# Fitting an Antibody to the Helices of a PaREP1 Domain

A helical surface that mixes nonpolar and charged side chains poses a double problem: a partner must shield the nonpolar patches from water while accommodating the charges beside them. Here the target is a PaREP1 domain-containing protein from Pyrobaculum, and the binder is an antibody Fv. All structures and binding effects described come from computational prediction, not from experiment.

Target sequence: MQSDVSAAMLKRVEELQRLAESIAEHHPYWPTLYFTLELLRRVLEKWHSDFTREELEELKWLVEKVADSVAKIPPKD

Starting design: VH: QVQLVQSGPEVKKPGTSMKISCKASGFKFMSYLIQWVRQARGQRLEWIGWIFPLGGFTNYAQKFQERVTITRDMSTSTAYMELSSLRSEDTAVYYCAAQALGDPYFAYWGQGTLVTVSS VL: DIQMTQSPSSLSASVGDRVTITCRASQSIRSLLNWYQQKPGRAPKLLIYAASSLQSGVPSRFSGSGSGTDFTLTISSLQPEDFATYYCQQKYNRSFTFGQGTKLEIK

Co-folded model of the target and the binder:
Amino acid sequence: MQSDVSAAMLKRVEELQRLAESIAEHHPYWPTLYFTLELLRRVLEKWHSDFTREELEELKWLVEKVADSVAKIPPKD
Amino acid sequence: QVQLVQSGPEVKKPGTSMKISCKASGFKFMSYLIQWVRQARGQRLEWIGWIFPLGGFTNYAQKFQERVTITRDMSTSTAYMELSSLRSEDTAVYYCAAQALGDPYFAYWGQGTLVTVSS
Amino acid sequence: DIQMTQSPSSLSASVGDRVTITCRASQSIRSLLNWYQQKPGRAPKLLIYAASSLQSGVPSRFSGSGSGTDFTLTISSLQPEDFATYYCQQKYNRSFTFGQGTKLEIK
């Protein structure tokens, strides 16, 4: 069973992926954003018992860094 | 100070393997893509692949898929690139480079490692 | 894989000249194109990212333009230190392919 922390981060990434679909797809950063979110999702889907606490904290930091980047991109129309 | 320090030059015989190290300092190793690129004398830069240290995910260029293995050691902040079944055409300078996840460019480059493949 | 084709392969120019180098992608990469400068025995140095954004510390005589498949690097007034090989690089997908390079030589 996934830890509560890992499950919460995965839900956060999926939320950010849906938000990214609502932003301007023509933006130059858009493919990079999609790559980044998909990579983070794959990390979270594979992890459960193997990550150290330090690795989980870095993963949380990366997810929030990406969330900040998504917030800077104007929405579709 | 941000650095990527690569292992020293190697001379190898055809059919053997080589393994280059790339030690990172001055940035959060686990959150950067570590890229590998090579350049033969007078030739273009050739992308080999990358590793994301957090989780150990890799992606390799199709040309190298059957012969390259990229790994990392989280405790030493070091990435490794191993190329097997060496040929004379593999003689090149090999570079590692670091790219912050989400950035559009390779921010830091190692000094390069000359690998010479000859009999 | 996305192929990147640079033109010309080499060119000769004099100090003070305006120089233009082009890069063409085999499919649209939007604006996800970088330009690098490389001098012999050195690792590449980033000049331009996202097609037109000038990297910090790079002289303003360097500029980039283009989107989609066709991109241009321009040096408005060539300086002695600009003689080098120039590479474009795409970052559109998870492959990071480079153009074959343009060697800029002194005339």
């Amino acid at each position: 069973m996934q830890s509560d922390v890992s499950a919460a981060m995965l839900k956060r990434v999926e939320e950010l992926q849906r938000l990214a679909e609502s932003i301007a797809e023509h933006h130059p950063y858009w493919p990079t954003l999609y790559f980044t979110l998909e990579l983070l999702r794959r990390v979270l889907e594979k992890w459960h018992s193997d990550f150290t606490r330090e690795e989980l904290e870095e993963l949380k930091w990366l997810v929030e860094k990406v969330a900040d980047s998504v917030a800077k991109i104007p929405p579709k129309d | 100070q941000v650095q990527l320090v690569q292992s020293g030059p190697e001379v190898k015989k055809p059919g053997t393997s080589m393994k280059i190290s790339c030690k990172a300092s001055g940035f959060k190793f686990m959150s950067y893509l570590i890229q590998w690129v090579r350049q033969a004398r007078g030739q273009r830069l050739e992308w080999i692949g990358w590793i994301f240290p957090l989780g150990g995910f890799t992606n390799y260029a199709q040309k190298f898929q059957e012969r390259v293995t990229i790994t990392r050691d989280m405790s030493t902040s070091t990435a490794y690139m191993e190329l097997s079944s060496l040929r004379s055409e593999d003689t090149a300078v090999y570079y590692c480079a670091a790219q912050a996840l989400g950035d559009p460019y390779f921010a830091y480059w190692g000094q390069g490692t000359l690998v010479t493949v000859s009999s | 894989d996305i192929q990147m084709t640079q033109s010309p392969s080499s060119l000769s120019a004099s100090v003070g000249d305006r120089v233009t180098i082009t890069c063409r992608a085999s499919q649209s990469i939007r604006s996800l194109l970088n330009w690098y400068q490389q001098k012999p025995g050195r690792a590449p140095k980033l000049l331009i990212y996202a097609a037109s954004s000038l990297q910090s510390g790079v002289p303003s005589r360097f500029s980039g333009s283009g989107s989609g498949t066709d991109f241009t690097l321009t040096i408005s007034s060539l300086q002695p230190e600009d003689f080098a090989t120039y590479y474009c690089q795409q970052k559109y997908n998870r492959s990071f392919t480079f153009g074959q390079g343009t060697k800029l030589e002194i005339k």

Binder residues carry HC (heavy chain) or LC (light chain), and unprefixed residues belong to the target. Numbering runs sequentially along each chain, following no antibody scheme.

At the outset, the heavy chain lies against Phe35, Leu39, Val43 and Leu62 and reaches the acidic Glu54, Glu55 and Glu58, while the light chain gathers around Pro31. Each mutant is built on the best design so far, called the reference, and its replacements are carried forward only if it improves on that design.

## HC S31R/A100R

HC Ser31, in CDR-H1, hydrogen-bonds to Glu58 and packs against it and Leu62. HC Ala100, in CDR-H3, has no steady contact. The predicted effect on binding is favorable, and this mutant becomes the reference.

HC Arg31 forms a salt bridge with Glu58 and lies against Trp61 and Leu62. HC Arg100 also reaches Trp61, despite the like charge of Lys65 nearby. Additional contacts include a backbone hydrogen bond from HC Gly102 to Thr36. Arginine's long stem and flat, charged tip plausibly suit an aromatic ring beside an acid, although the two contributions cannot be separated.

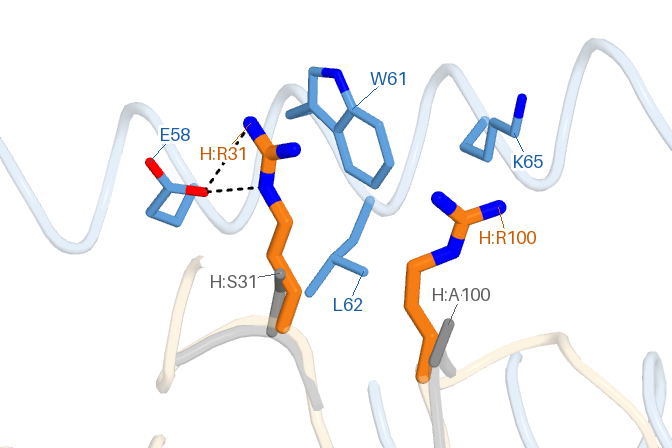
HC S31R/A100R near Glu58, Trp61, Leu62 and Lys65, with old side chains gray, new ones orange and target residues blue. The close-ups each come from a single predicted structure, whose polar contacts are dashed; only those that persist from model to model count as bonds in the text.

## HC R31E/P104Y

HC Arg31 pairs with Glu58, while HC Pro104, in CDR-H3, only grazes Tyr29 and Thr32. Modelling places this mutant far below the reference.

No reliable bound arrangement emerges. Repulsion between HC Glu31 and Glu58 is a likely cause, but the bulky tyrosine may also contribute.

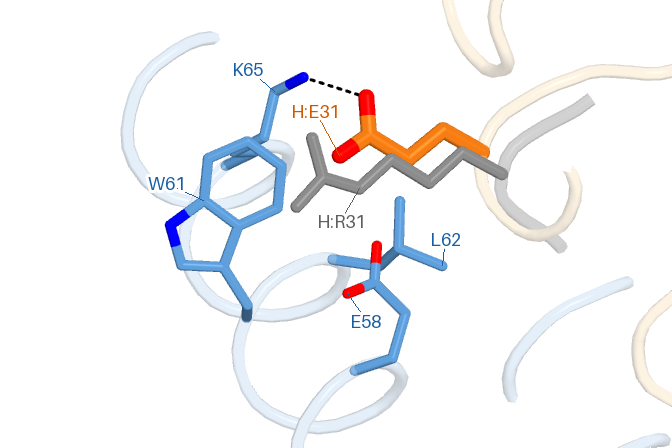
HC R31E with Glu58, Trp61, Leu62 and Lys65.

## HC F52Y/L101I

HC Phe52, in CDR-H2, rests on Leu39 and Val43. HC Leu101, in CDR-H3, contacts Thr36, Leu39, Leu40 and Leu62. In the modelled complex, the pair reduces affinity.

The tyrosine keeps both contacts, but HC Ile101 loses Leu39 and Leu40. Branching nearer the backbone may fit this patch less well, and the added hydroxyl may be costly in nonpolar surroundings.

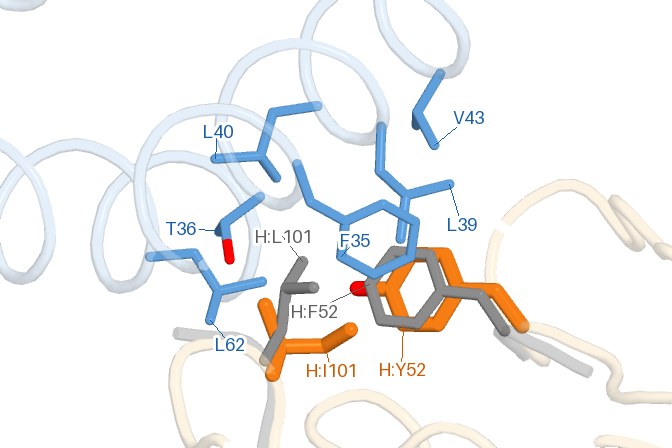
HC F52Y/L101I with Leu39, Leu40, Val43 and Leu62.

## HC K28R/G102A

HC Lys28, in CDR-H1, now makes only marginal contact with Glu58, and the backbone of HC Gly102 bonds to Thr36. Calculations indicate that these replacements disfavor complex formation.

HC Arg28 gains a salt bridge to Glu58 and HC Ala102 meets Lys65, but the Thr36 bond disappears and HC Leu101 releases Leu40 and Leu62. The lost packing may outweigh the new ion pair.

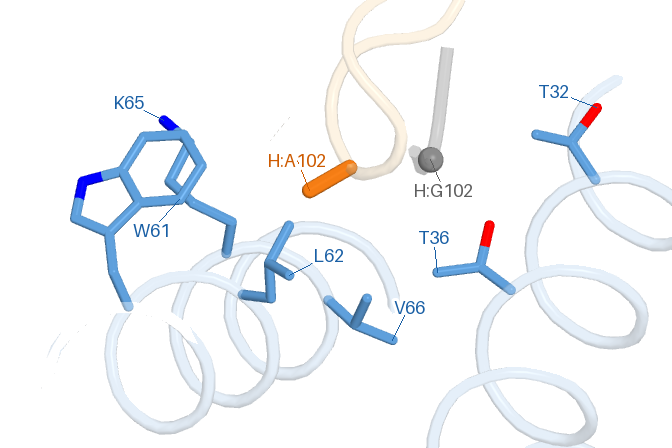
HC G102A with Thr36, Leu62 and Lys65.

## HC L54N/R100K

HC Leu54, in CDR-H2, packs against Glu55 and Leu59, and HC Arg100 against Trp61. The resulting mutant is predicted to bind far more loosely than the reference.

The model cannot place it with confidence. Asparagine offers Leu59 a polar amide, and lysine keeps the charge near Lys65 without arginine's flat group. Either could be responsible.

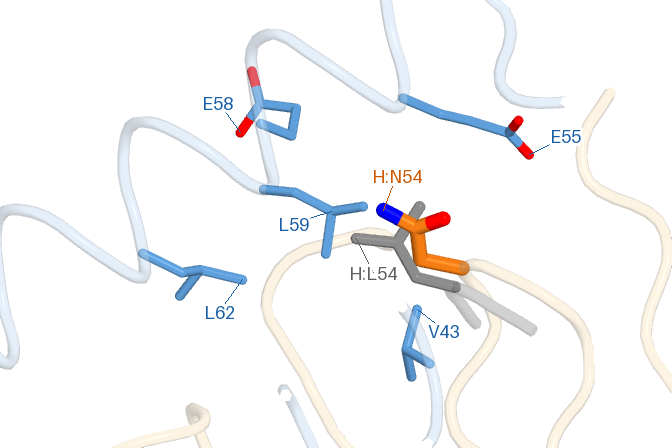
HC L54N with Val43, Glu55 and Leu59.

## HC G55Y/F57S

In CDR-H2, HC Gly55 makes a backbone hydrogen bond to Lys46, and HC Phe57 spans Leu39, Arg42, Val43 and Lys46. Introducing these replacements is expected to lower binding sharply.

No dependable pose results. Serine cannot cover the same surface as a phenyl ring, and tyrosine may distort a turn that relies on glycine.

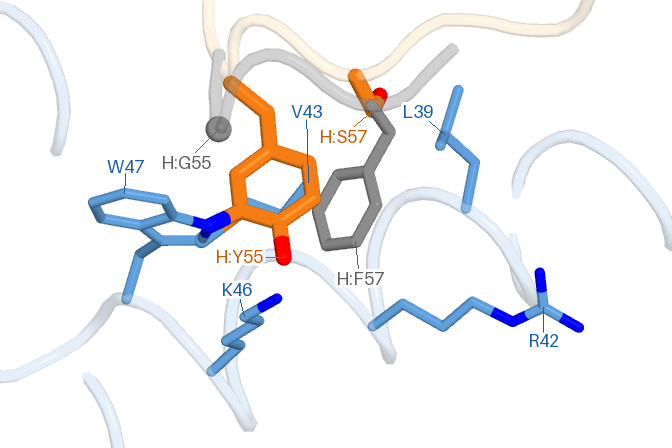
HC G55Y/F57S with Leu39, Arg42, Val43 and Lys46.

## LC R30T/Y49W

LC Arg30, in CDR-L1, lies against Trp30, and framework LC Tyr49 brushes Tyr29. The computed effect on binding is essentially null, so the reference stays.

LC Thr30 packs on Pro28 instead, and LC Trp49 remains at the fringe of Tyr29. One peripheral contact seems to substitute for another.

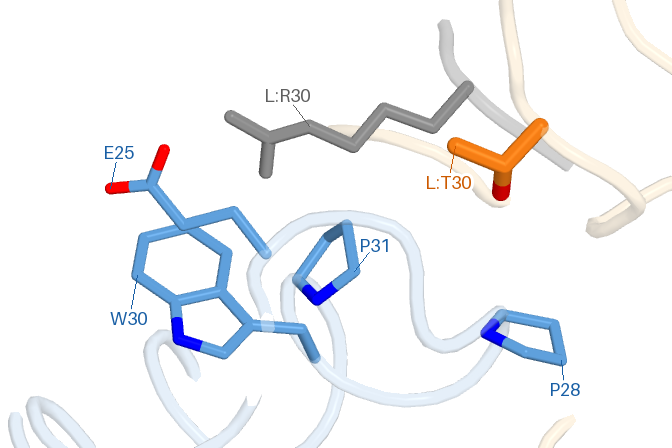
LC R30T with Glu25, Pro28, Trp30 and Pro31.

## HC R31S/G102L

These replacements alter HC Arg31, the partner of Glu58 and Trp61, and HC Gly102, which bonds to Thr36. The prediction puts the mutant about level with the reference, and it is not retained.

HC Ser31 hydrogen-bonds to Glu58, HC Leu102 packs against Thr36, Lys65 and Val66, and HC Leu101 takes over the backbone bond to Thr36. New packing may offset the lost salt bridge, or both changes may matter little. Either way, HC position 102 appears to have room for a side chain.

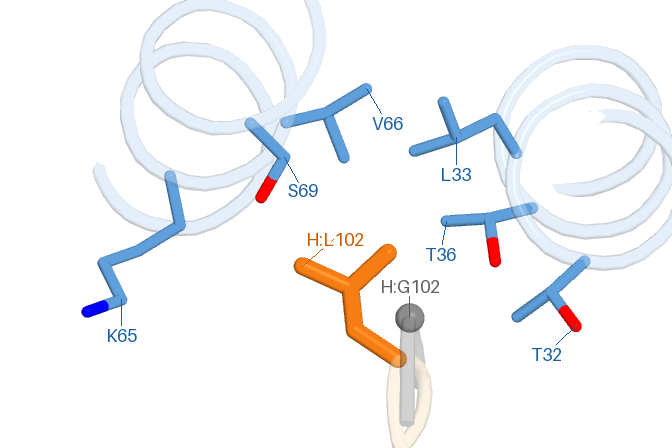
HC G102L with Thr36, Lys65 and Val66.

## HC P104T/LC K91A

HC Pro104 skims Tyr29 and Thr32, while LC Lys91, in CDR-L3, has no stable target contact. In the predicted complex, the pair enhances affinity, and the mutant becomes the reference.

HC Thr104 packs against Thr32, which LC Ala91 just touches. Elsewhere, HC Leu54 gains Val43 and LC Arg30 bonds to the His27 backbone. Replacing a rigid proline and removing a long, charged side chain may let the loops settle closer, though neither can be credited alone.

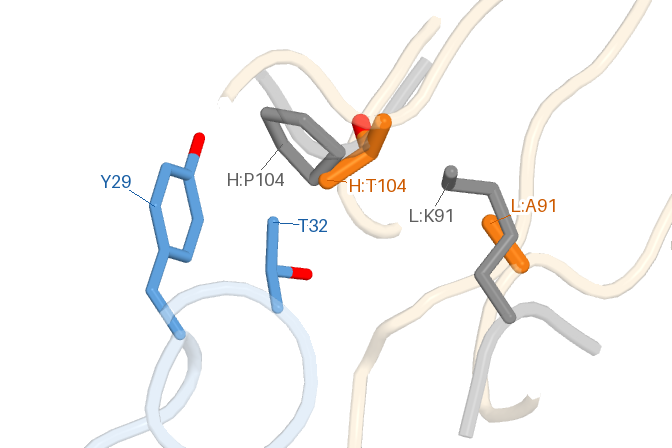
HC P104T/LC K91A with Tyr29 and Thr32.

## HC F52L/L101M

HC Phe52 covers Leu39 and Val43, and HC Leu101 bridges Thr36, Leu39, Leu40 and Leu62. The calculations strongly disfavor complex formation by this mutant.

Methionine preserves those partners, but HC Leu52 misses Val43 and HC Phe57 loses Leu39. Thinner aromatic packing and methionine's flexibility may both cost something, suggesting that shape matters as well as hydrophobicity.

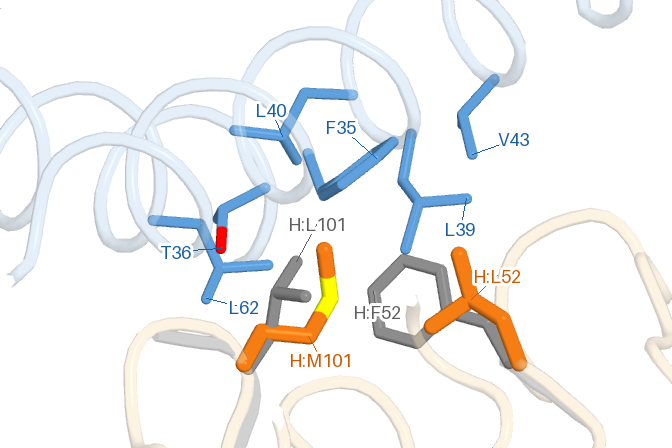
HC F52L/L101M with Leu39, Leu40, Val43 and Leu62.

## LC S31G/Y92R

LC Ser31, in CDR-L1, has no lasting contact, and LC Tyr92, in CDR-L3, rests on Pro31. This mutant is predicted to bind about as tightly as the reference, which is kept.

The glycine likewise stays clear of the target, while LC Arg92 maintains the Pro31 contact, presumably through its long stem.

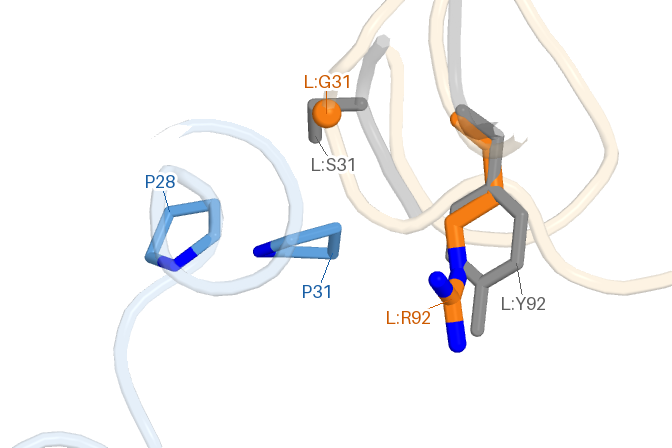
LC S31G/Y92R with Pro28 and Pro31.

## HC F57Y/LC R94W

HC Phe57 lies across Leu39, Arg42, Val43 and Lys46, and LC Arg94, in CDR-L3, meets Phe35. Introducing the pair lowers predicted binding.

HC Tyr57 adds a hydrogen bond to the Arg42 backbone, and LC Trp94 extends to Glu38 and Arg42. However, HC Gly55 loses its Lys46 bond and HC Leu54 leaves Val43. The new contacts may come at the price of displacing CDR-H2.

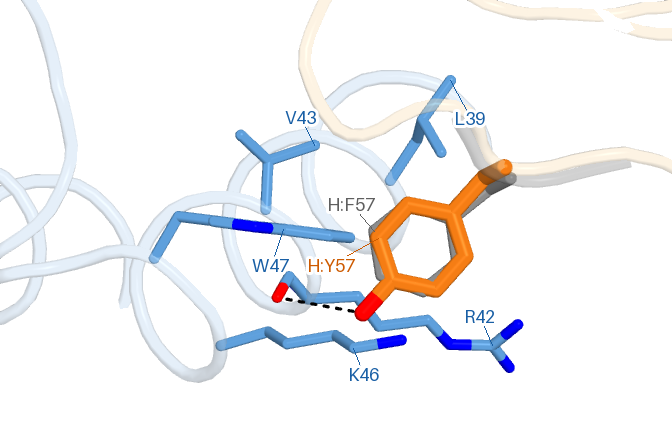
HC F57Y with Leu39, Arg42, Val43 and Lys46.

## HC K28Q/M30Y

In CDR-H1, HC Lys28 hardly reaches Glu58, while HC Met30 lies along Glu54, Glu55 and Glu58. The predicted effect is strongly unfavorable.

HC Gln28 makes no steady contact. HC Tyr30 hydrogen-bonds to Glu54 but gives up Glu55, and HC Leu101 loses Leu39. Less positive charge and a stiffer side chain may both suit this acidic patch poorly.

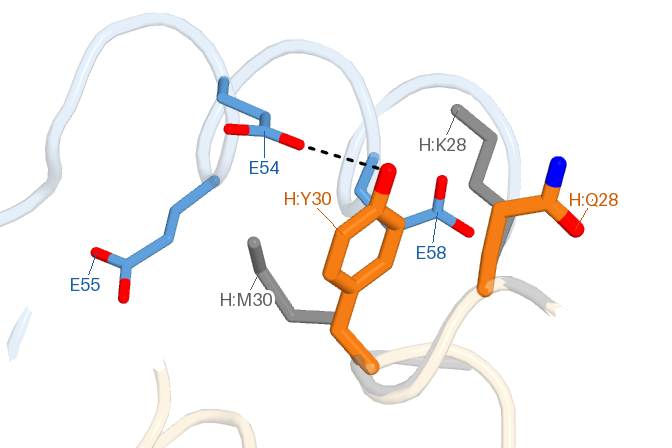
HC K28Q/M30Y with Glu54, Glu55 and Glu58.

## HC K28Y/LC Y92H

HC Lys28 sits at the edge of Glu58, and LC Tyr92 packs on Pro31. Modelling ranks the mutant below the reference.

Both new residues reproduce the old contacts, which therefore do not explain the result. Weaker long-range attraction to the glutamates is one possibility.

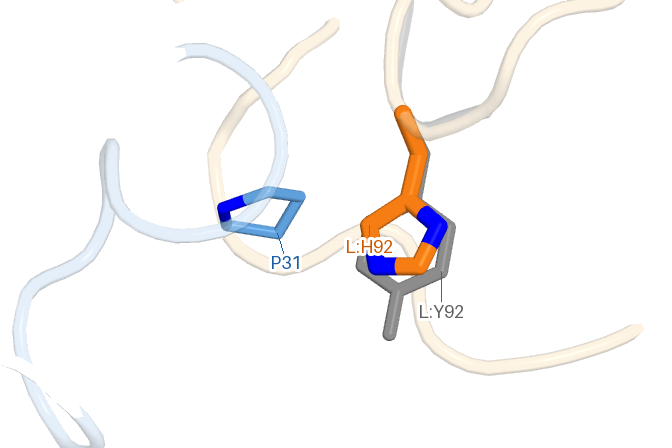
LC Y92H with Pro31.

## HC R31S/R100A

This mutant restores the starting residues in place of HC Arg31, which contacts Glu58, Trp61 and Leu62, and HC Arg100, which contacts Trp61. The reversion reduces computed affinity.

The serine bonds to Glu58, which also pairs with HC Lys28, but neither new residue reaches Trp61, and HC Leu101 loses Leu39. This supports the value of the arginines as a pair.

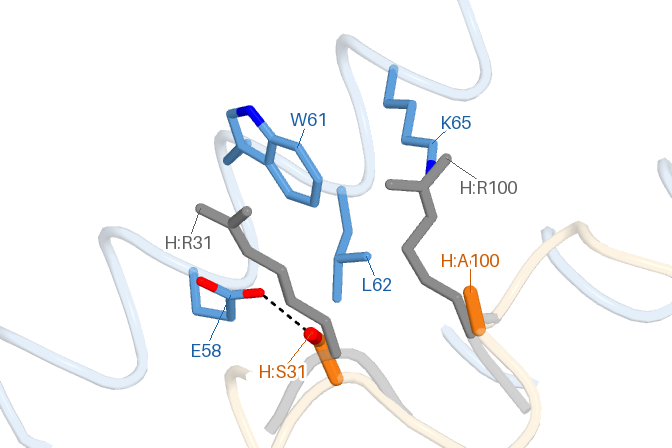
HC R31S/R100A with Glu58, Trp61, Leu62 and Lys65.

## HC L101G/G102D

HC Leu101 packs against Thr36, Leu39, Leu40 and Leu62, while HC Gly102 now only brushes Thr32 and Thr36. Calculations indicate that the pair greatly disfavors complex formation.

HC Gly101 makes just a backbone bond to Thr36, and HC Asp102 approaches Lys65 without forming a salt bridge. The likely costs are lost nonpolar packing and a poorly compensated charge.

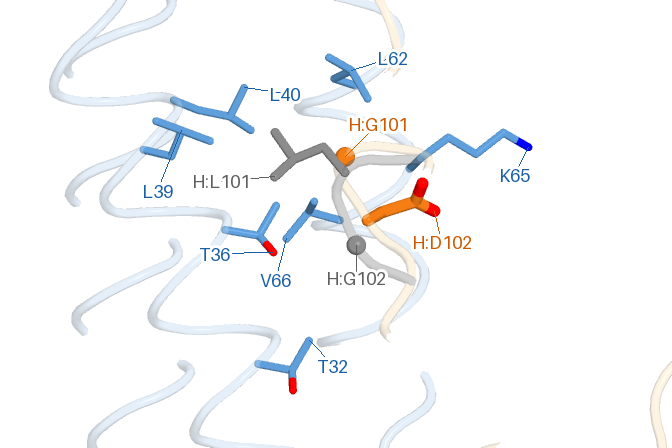
HC L101G/G102D with Thr36, Leu39, Leu40, Leu62 and Lys65.

## HC R100D/LC L32V

HC Arg100 rests on Trp61 close to Lys65, and LC Leu32, in CDR-L1, touches Pro31. The mutant is a looser predicted binder than the reference.

HC Asp100 forms a salt bridge with Lys65, and LC Val32 keeps Pro31. Yet the Trp61 contact goes, HC Leu101 loses Leu39 and Leu40, and HC Leu54 loses Val43. Matching the charge apparently fails to repay the packing, although the valine may share the cost.

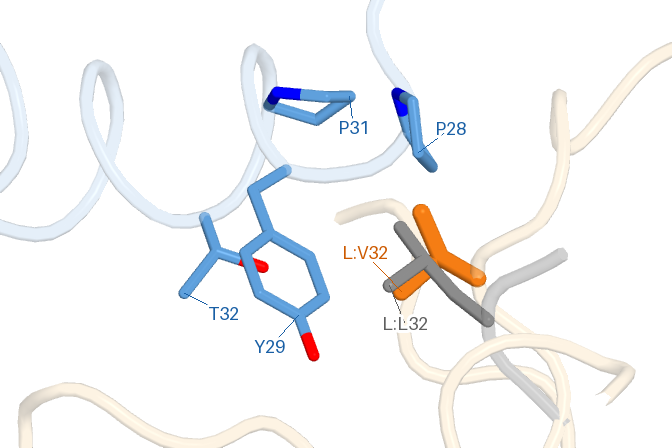
LC L32V with Pro28, Tyr29, Pro31 and Thr32.

## The resulting design

The best design carries HC S31R/A100R/P104T and LC K91A. It is predicted to bind far better than the start, with moderate confidence in the modelled interface.

Final design: VH: QVQLVQSGPEVKKPGTSMKISCKASGFKFMRYLIQWVRQARGQRLEWIGWIFPLGGFTNYAQKFQERVTITRDMSTSTAYMELSSLRSEDTAVYYCAAQRLGDTYFAYWGQGTLVTVSS VL: DIQMTQSPSSLSASVGDRVTITCRASQSIRSLLNWYQQKPGRAPKLLIYAASSLQSGVPSRFSGSGSGTDFTLTISSLQPEDFATYYCQQAYNRSFTFGQGTKLEIK

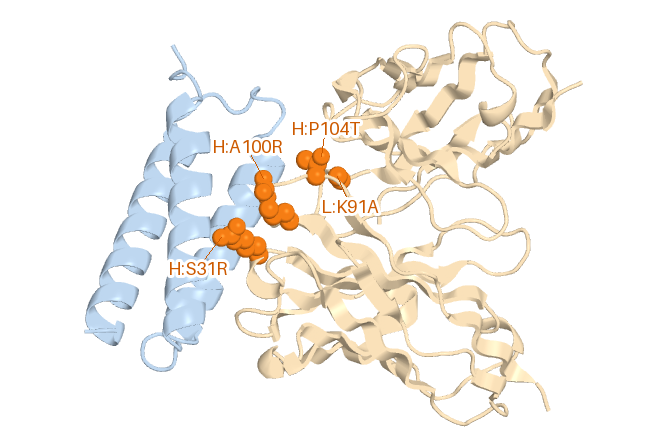
The final complex, with the target pale blue, the binder pale orange and the side chains that differ from the start as orange spheres.

## What the target asks of a binder

Because replacements come in pairs, preferences at single positions remain inferences. The predictions favor a well-fitted nonpolar core: leucine at HC 101 against Leu39, Leu40 and Leu62, phenylalanines at HC 52 and 57 over Leu39 and Val43, and leucine at HC 54, with glycine beside it at HC 55.

Around that core, they favor arginines at HC 31 and 100 near Glu58 and Trp61, lysine at HC 28 and methionine at HC 30 by the glutamates, and threonine at HC 104 with alanine at LC 91 near Thr32. LC positions 30, 31 and 49 appear more permissive, and LC 92 accepts arginine.

The predictions argue against an acid facing Glu58, against shrinking core side chains or making them polar, and against gaining a salt bridge or hydrogen bond at the expense of central packing.